Interviewer: The target is a bacterial HEPN domain-containing protein: MTENRKTLIEYRLTQARDSIREADVLNQSGMSRRSVMNRLYYAMFYAVLALLQEKEMGTSKHSGAIALFDREYVKTGVFSKQMSKALHRAFELRQKGDYMEEAEVTSDDVAEIRPATEQFVECAEQLLLGSN

The starting binder is a nanobody, numbered sequentially along its chain: EVQLVESGGGLVQPGGSLRLSCAASGFTLSDNHMSWVRQAPGKGLEWIGRIGKLGFPSYNPSLKSLVTISRDNSKNTLYLQMNSLRAEDTATYYCATGSGGPYSLDFAYWGQGTTVTVSS

Predicted complex (target, then binder):
């Protein structure tokens, strides 16, 4: 029970860190900014899933998971409003980039979200793994 | 008119600390990515770091342990905190904004700079 939850949490945090590494490789290789932003979004999203797993919460939709995260971790002050804004901005940019309608992801978008993503994942790790 | 004015420079002993300020006028500081850059005597420009619109800083890896970038939006002011200063940190320090970054220091607006001297 507790061991299964801990294992899933650790797996999600590993996915988050892997996603950051992937974003950095894509960026260094000159790949599209859309691809880089997608990986940054998933890094934060996997961290959200880990946080929700700790509370035994879940949902089948990205927007539902983000709403639960805002309620349980942002409204309570555990995560800053700026971290929530970074997650929402990345989610918005991911959606626009996934549709046939052209959405421009700028170098400024990537430069803004990358350090936010690092702090987001770090905060989740400290919360979930700090006593382990 | 866009204007950036640095202050807080001066003489400091090795091992000391210093906080530089960059007062912005003519624009809202938090609507822009703000950077600190320095130039040691006889050397080229060195990017120190930036703070993005959402308030997350990023740093030159070689300086990360020595510096902290912050801002006060109510005063429209950017800060650079420097600790454990060494003689090699002697430089003119600039704040800057625009489309530049760690790989291109082609910022649209620069302050006049403030000089820090770390003397032994």
């Amino acid at each position: 029970m507790t061991e299964n939850r801990k294992t899933l949490i650790e797996y999600r945090l590993t996915q988050a860190r892997d996603s950051i590494r992937e974003a950095d490789v894509l960026n260094q290789s000159g790949m599209s900014r859309r691809s880089v932003m997608n990986r940054l979004y998933y890094a934060m999203f996997y961290a959200v899933l880990a946080l929700l797993q700790e509370k035994e919460m879940g949902t089948s939709k990205h927007s539902g998971a983000i709403a639960l995260f805002d309620r349980e971790y942002v409204k309570t002050g555990v995560f800053s409003k700026q971290m929530s804004k970074a997650l929402h901005r990345a989610f918005e940019l991911r959606q626009k980039g996934d549709y046939m309608e052209e959405a421009e992801v700028t170098s400024d978008d990537v430069a803004e979200i990358r350090p936010a993503t690092e702090q987001f994942v770090e905060c989740a790790e400290q919360l979930l793994l700090g006593s382990n | 008119e866009v204007q950036l004015v640095e202050s807080g420079g001066g003489l400091v002993q090795p091992g000391g600390s210093l906080r530089l300020s960059c007062a912005a006028s003519g624009f809202t500081l938090s609507d822009n990515h703000m950077s600190w850059v320095r130039q040691a005597p006889g050397k080229g420009l060195e990017w120190i770091g930036r703070i993005g619109k959402l308030g997350f800083p990023s740093y030159n890896p070689s300086l990360k342990s020595l510096v902290t970038i912050s801002r006060d939006n109510s005063k429209n002011t950017l800060y650079l905190q420097m600790n454990s200063l060494r003689a090699e940190d002697t430089a003119t320090y600039y704040c800057a904004t625009g489309s530049g970054g760690p790989y291109s220091l082609d910022f649209a607006y620069w302050g006049q700079g403030t000089t820090v001297t770390v003397s032994s």

All structures and effects on binding here are computed, and none has been measured.

The first candidate makes the binder edits H33G, R50G and L54I. Should I worry about binding?

Designer: Yes, it is predicted to worsen sharply. In the starting binder, H33 in CDR1 rests against target D108 and E112. L54 in CDR2 lies against target K85, A86 and E112, with a backbone hydrogen bond to E112. The candidate has no reliable placement on the target. Two side chains vanish and another changes shape, so no single edit can be blamed.

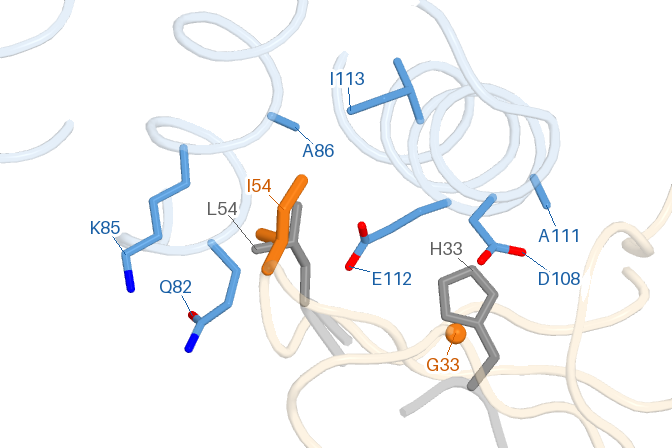
Binder edits L54I and H33G, with old side chains gray, new ones orange, and target residues including K85, A86, D108 and E112 blue. Here and below, any dashes link polar atoms that lie close in one sampled model; some don't hold up in repeat predictions, and the text doesn't count them.

Interviewer: True or false: H33R alone changes binding very little.

Designer: False; predicted binding deteriorates badly. Histidine's contacts with target D108 and E112 give way to an uncertain pose. Arginine might seem suited to two acidic residues, so I infer that shape matters more here than positive charge.

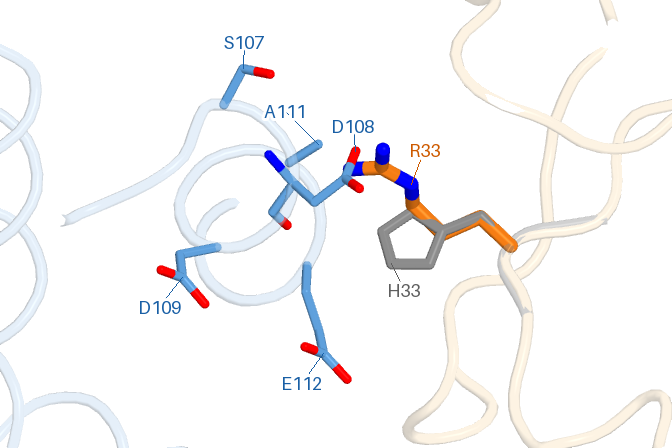
H33R beside target D108, A111 and E112, overlaid on the earlier pose.

Interviewer: What is the expected effect of H33R with L54K and S58Y?

Designer: Much weaker predicted binding, with no dependable pose. Lysine puts a charge where leucine lies against target K85, and tyrosine adds bulk where CDR2's S58 grazes target P115. Either could hurt, but H33R is already damaging alone.

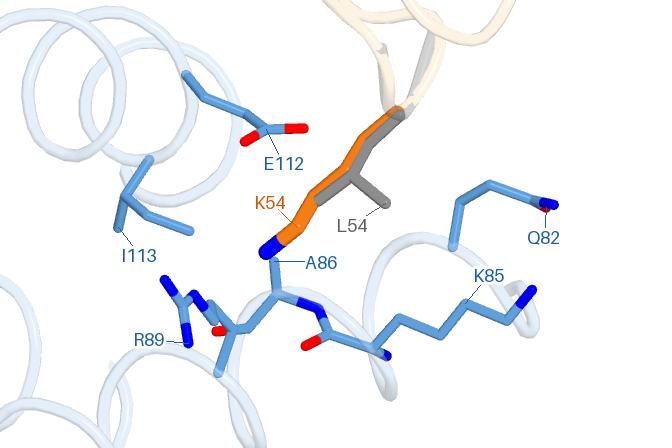
L54K near target K85, A86 and E112, overlaid on the earlier pose.

Interviewer: Is a candidate with S99G and S104Y likely to gain or lose affinity?

Designer: It is predicted to lose affinity. Neither CDR3 serine holds a steady target contact, yet the placement becomes uncertain. The contacts don't explain this loss.

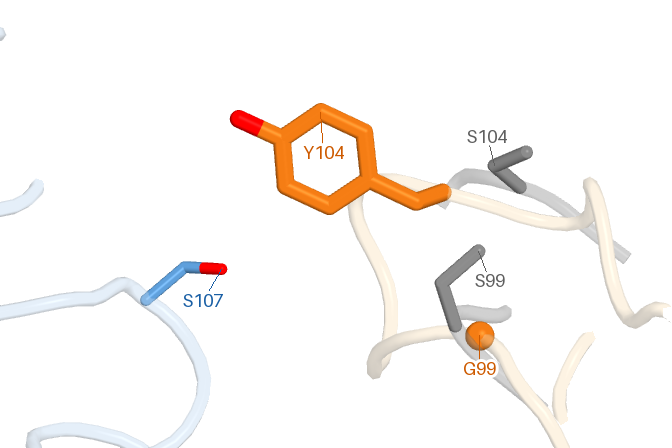
S99G and S104Y with target S107.

Interviewer: Tighter or looser after K53R and F56G, both in CDR2?

Designer: Far looser, by prediction, with no settled pose. Binder K53 only brushes target E112, but F56 nestles against target Q82, M83, P115, A116 and Q119. Removing that ring is the likelier cause, though the edits aren't separated.

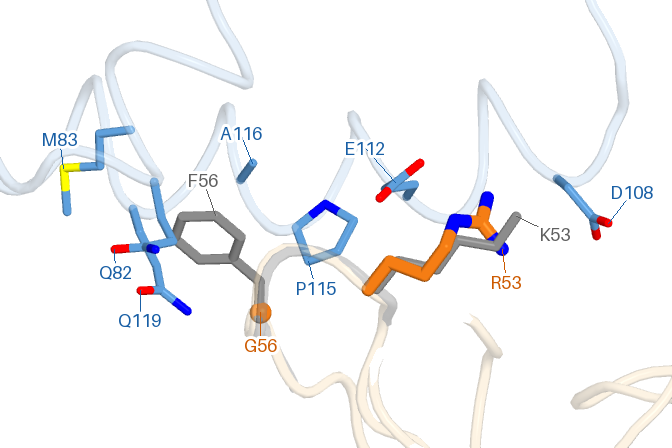
F56G and K53R near target Q82, M83, E112 and P115, overlaid on the earlier pose.

Interviewer: Might D31K, S99G and L105E wreck binding?

Designer: Yes, a large loss is predicted. Binder D31 in CDR1 and S99 and L105 in CDR3 have no consistent target contacts, and the candidate can't be placed reliably. Altered charge or loop shape might be responsible.

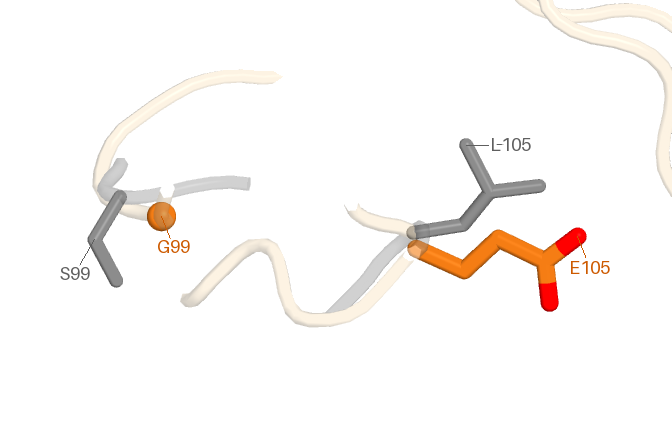
L105E and S99G in the binder, overlaid on the earlier pose.

Interviewer: True or false: H33F, K53I and D106E together leave binding about the same.

Designer: False; modelled binding falls steeply. Binder H33 touches target D108 and E112, K53 skims E112, and CDR3's D106 has no stable contact. With no trustworthy new pose, this says little about any one edit.

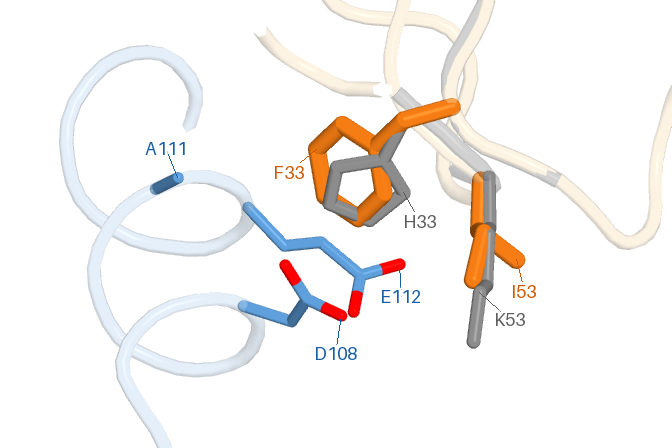
H33F and K53I near target D108, A111 and E112, overlaid on the earlier pose.

Interviewer: What should I expect from S99G, P102R and S104Y?

Designer: Greatly diminished predicted binding, with the placement in doubt. None of these CDR3 residues touches the target consistently in the working design, so lost contacts don't explain it. Adding a glycine and removing a proline might make the loop too flexible.

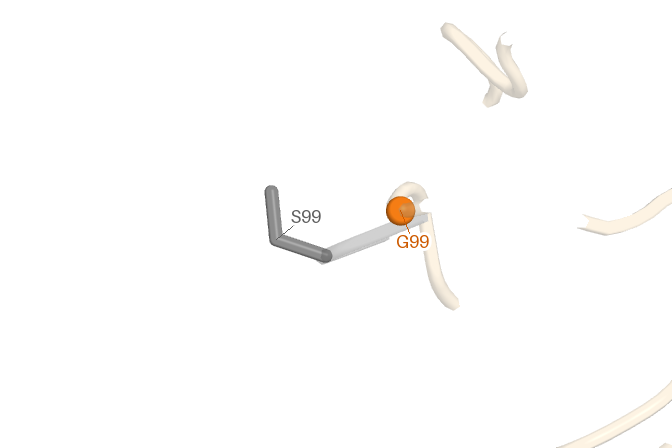
S99G in the binder.

Interviewer: Is H33L with G98R likely to gain or lose affinity?

Designer: It is expected to lose a great deal, and the pose is unresolved. Leucine replaces the flat ring facing target D108 and E112. Binder G98 has no steady contact, but arginine there could distort CDR3. Either edit may contribute.

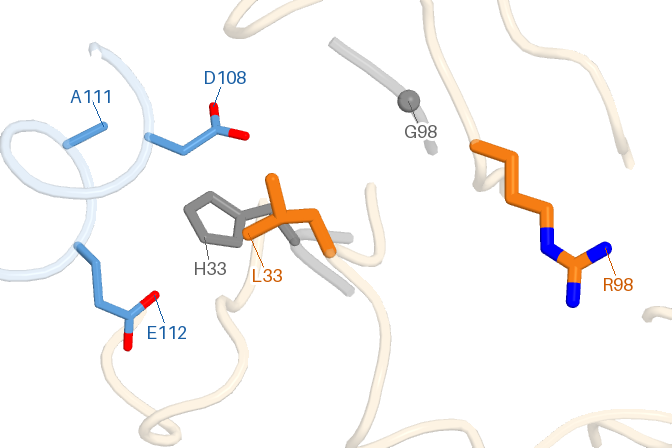
H33L and G98R with target D108, A111 and E112.

Interviewer: Tighter or looser after R50L alone?

Designer: Much looser, as computed. R50 in CDR2 only just reaches target A111, and the leucine candidate has no convincing pose. So faint a contact doesn't account for so large a drop. The starting sequence remains the working design.

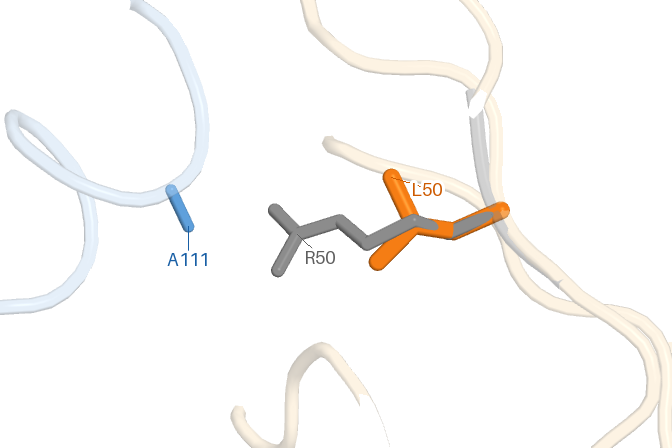
R50L beside target A111, overlaid on the earlier pose.

Interviewer: Should R50Y, G52A and F107Y together worry me?

Designer: No, they are predicted to enhance binding. In CDR2, Y50 leans on target A111 and hydrogen-bonds to its backbone, while A52 adds a methyl against target E112, where glycine had no steady contact. CDR3 position 107 has no lasting contact before or after. Binder H33 also gains contact with target A111 and a hydrogen bond to the D108 backbone, and binder K53 forms a salt bridge with D108. A closer fit to this helix plausibly explains the gain, though no edit is isolated. All three enter the working design.

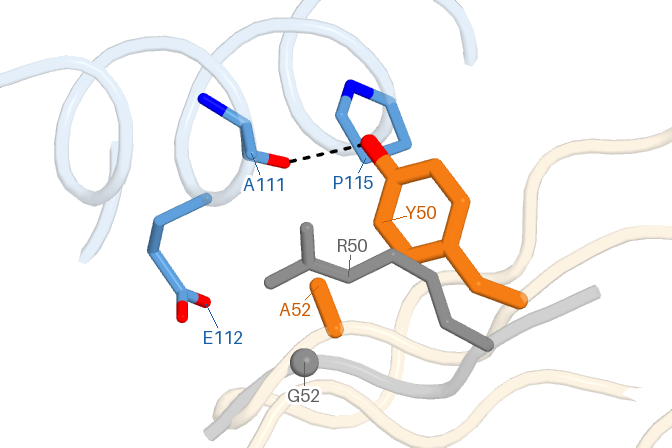
R50Y and G52A with target A111, E112 and P115.

Interviewer: True or false: Y50N with K53R makes little difference.

Designer: False; binding is predicted to be far worse, and the pose becomes doubtful. Asparagine is probably too short to reproduce tyrosine's hold on target A111. Arginine keeps the charge but may disturb K53's salt bridge to target D108 or its backbone hydrogen bond to E112.

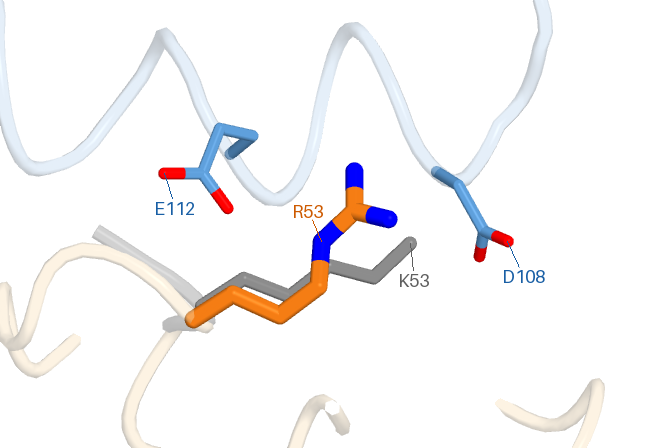
K53R with target D108 and E112.

Interviewer: What is the expected effect of S104N with D106N?

Designer: Computed binding improves, and both edits join the working design. Neither CDR3 position contacts the target steadily, before or after, though binder S58 now settles against target P115. Removing a negative charge might help near an acidic helix, but the contacts offer no direct explanation.

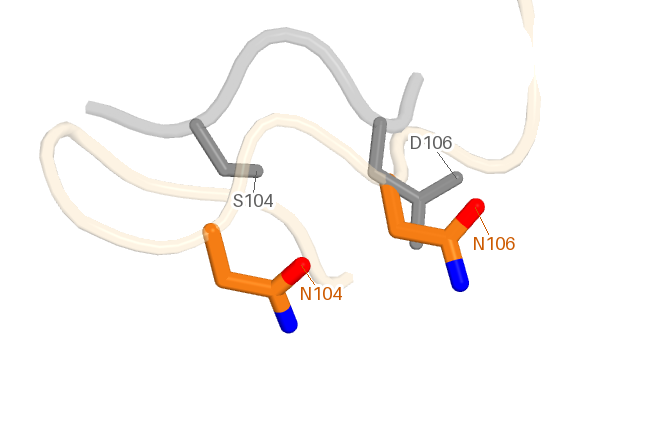
S104N and D106N in the binder.

Interviewer: Is a candidate with F56Y, P57R and S58V in CDR2 likely to gain or lose affinity?

Designer: A severe loss is predicted, with no credible pose. Binder F56 fills the patch around target M83, P115 and A116, while P57 grazes P115 and S58 rests on it. An added hydroxyl may fit that largely nonpolar patch poorly, and losing proline may loosen the loop, but the three effects are entangled.

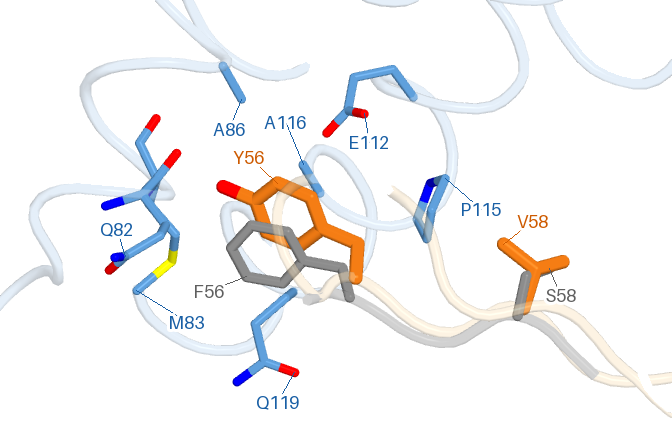
F56Y and S58V near target M83, P115 and A116, overlaid on the earlier pose.

Interviewer: Tighter or looser with H33F on its own?

Designer: Tighter, in the prediction, and it enters the working design. Histidine's hydrogen bonds to target D108 disappear, and phenylalanine lies across D108, A111 and E112. Binder K53 also loses its salt bridge, and Y50 a contact with target P115, so I infer that the larger ring's fit outweighs those losses. The earlier candidate containing H33F has two other edits and a different background, either of which could explain its poor showing.

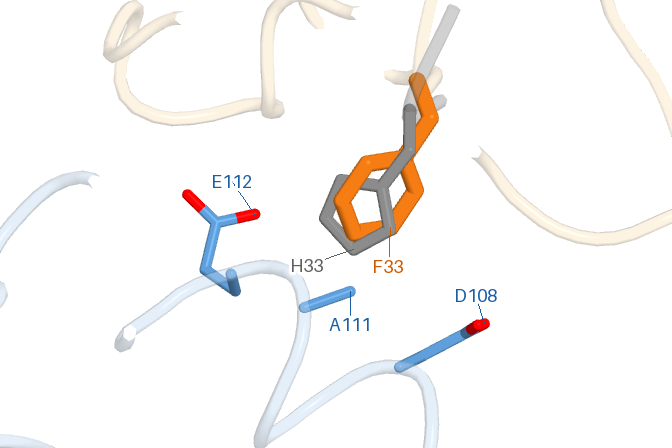
H33F with target D108, A111 and E112.

Interviewer: Might F33S harm binding?

Designer: Yes, modelled binding is much weaker. The ring's contacts with target D108, A111 and E112 are gone, and serine makes no steady replacement, which suggests this position needs a broad, flat surface.

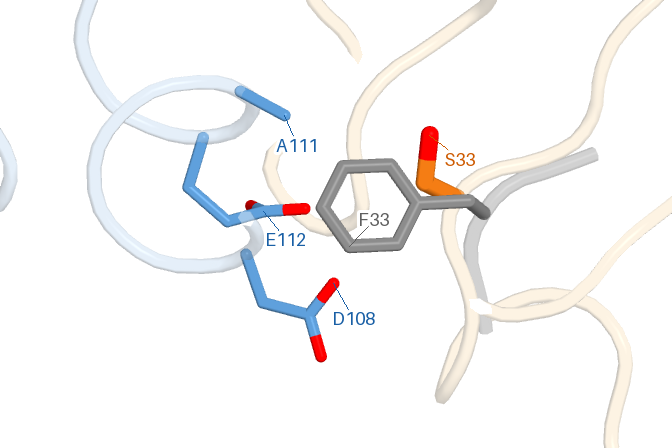
F33S with target D108, A111 and E112.

Interviewer: Which design comes out best overall?

Designer: The one carrying H33F, R50Y, G52A, S104N, D106N and F107Y, which has a confidently modelled interface and is predicted to bind far better than the start: EVQLVESGGGLVQPGGSLRLSCAASGFTLSDNFMSWVRQAPGKGLEWIGYIAKLGFPSYNPSLKSLVTISRDNSKNTLYLQMNSLRAEDTATYYCATGSGGPYNLNYAYWGQGTTVTVSS

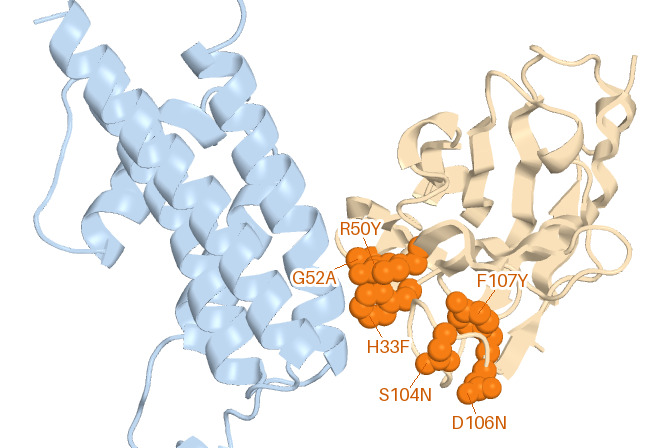
The final complex, with the target pale blue, the binder pale orange and side chains that differ from the start as orange spheres.

Interviewer: What does this target want from a binder?

Designer: The predictions favor close packing against its helical surface, mostly from CDR2. They favor phenylalanine at binder position 33 over target D108, A111 and E112, and tyrosine at 50, bonding to the A111 backbone, together with alanine at 52. Binder K53 and L54 keep backbone hydrogen bonds to target E112, with the leucine also covering K85 and A86. Binder F56 spans the patch around target M83 and P115, with S58 alongside. CDR3 touches target A111 through P102, and any benefit from that loop's retained edits is probably indirect.

The predictions argue against arginine or serine at 33 and leucine at 50. They also suggest leaving L54 and F56 alone, although that evidence comes only from combined edits.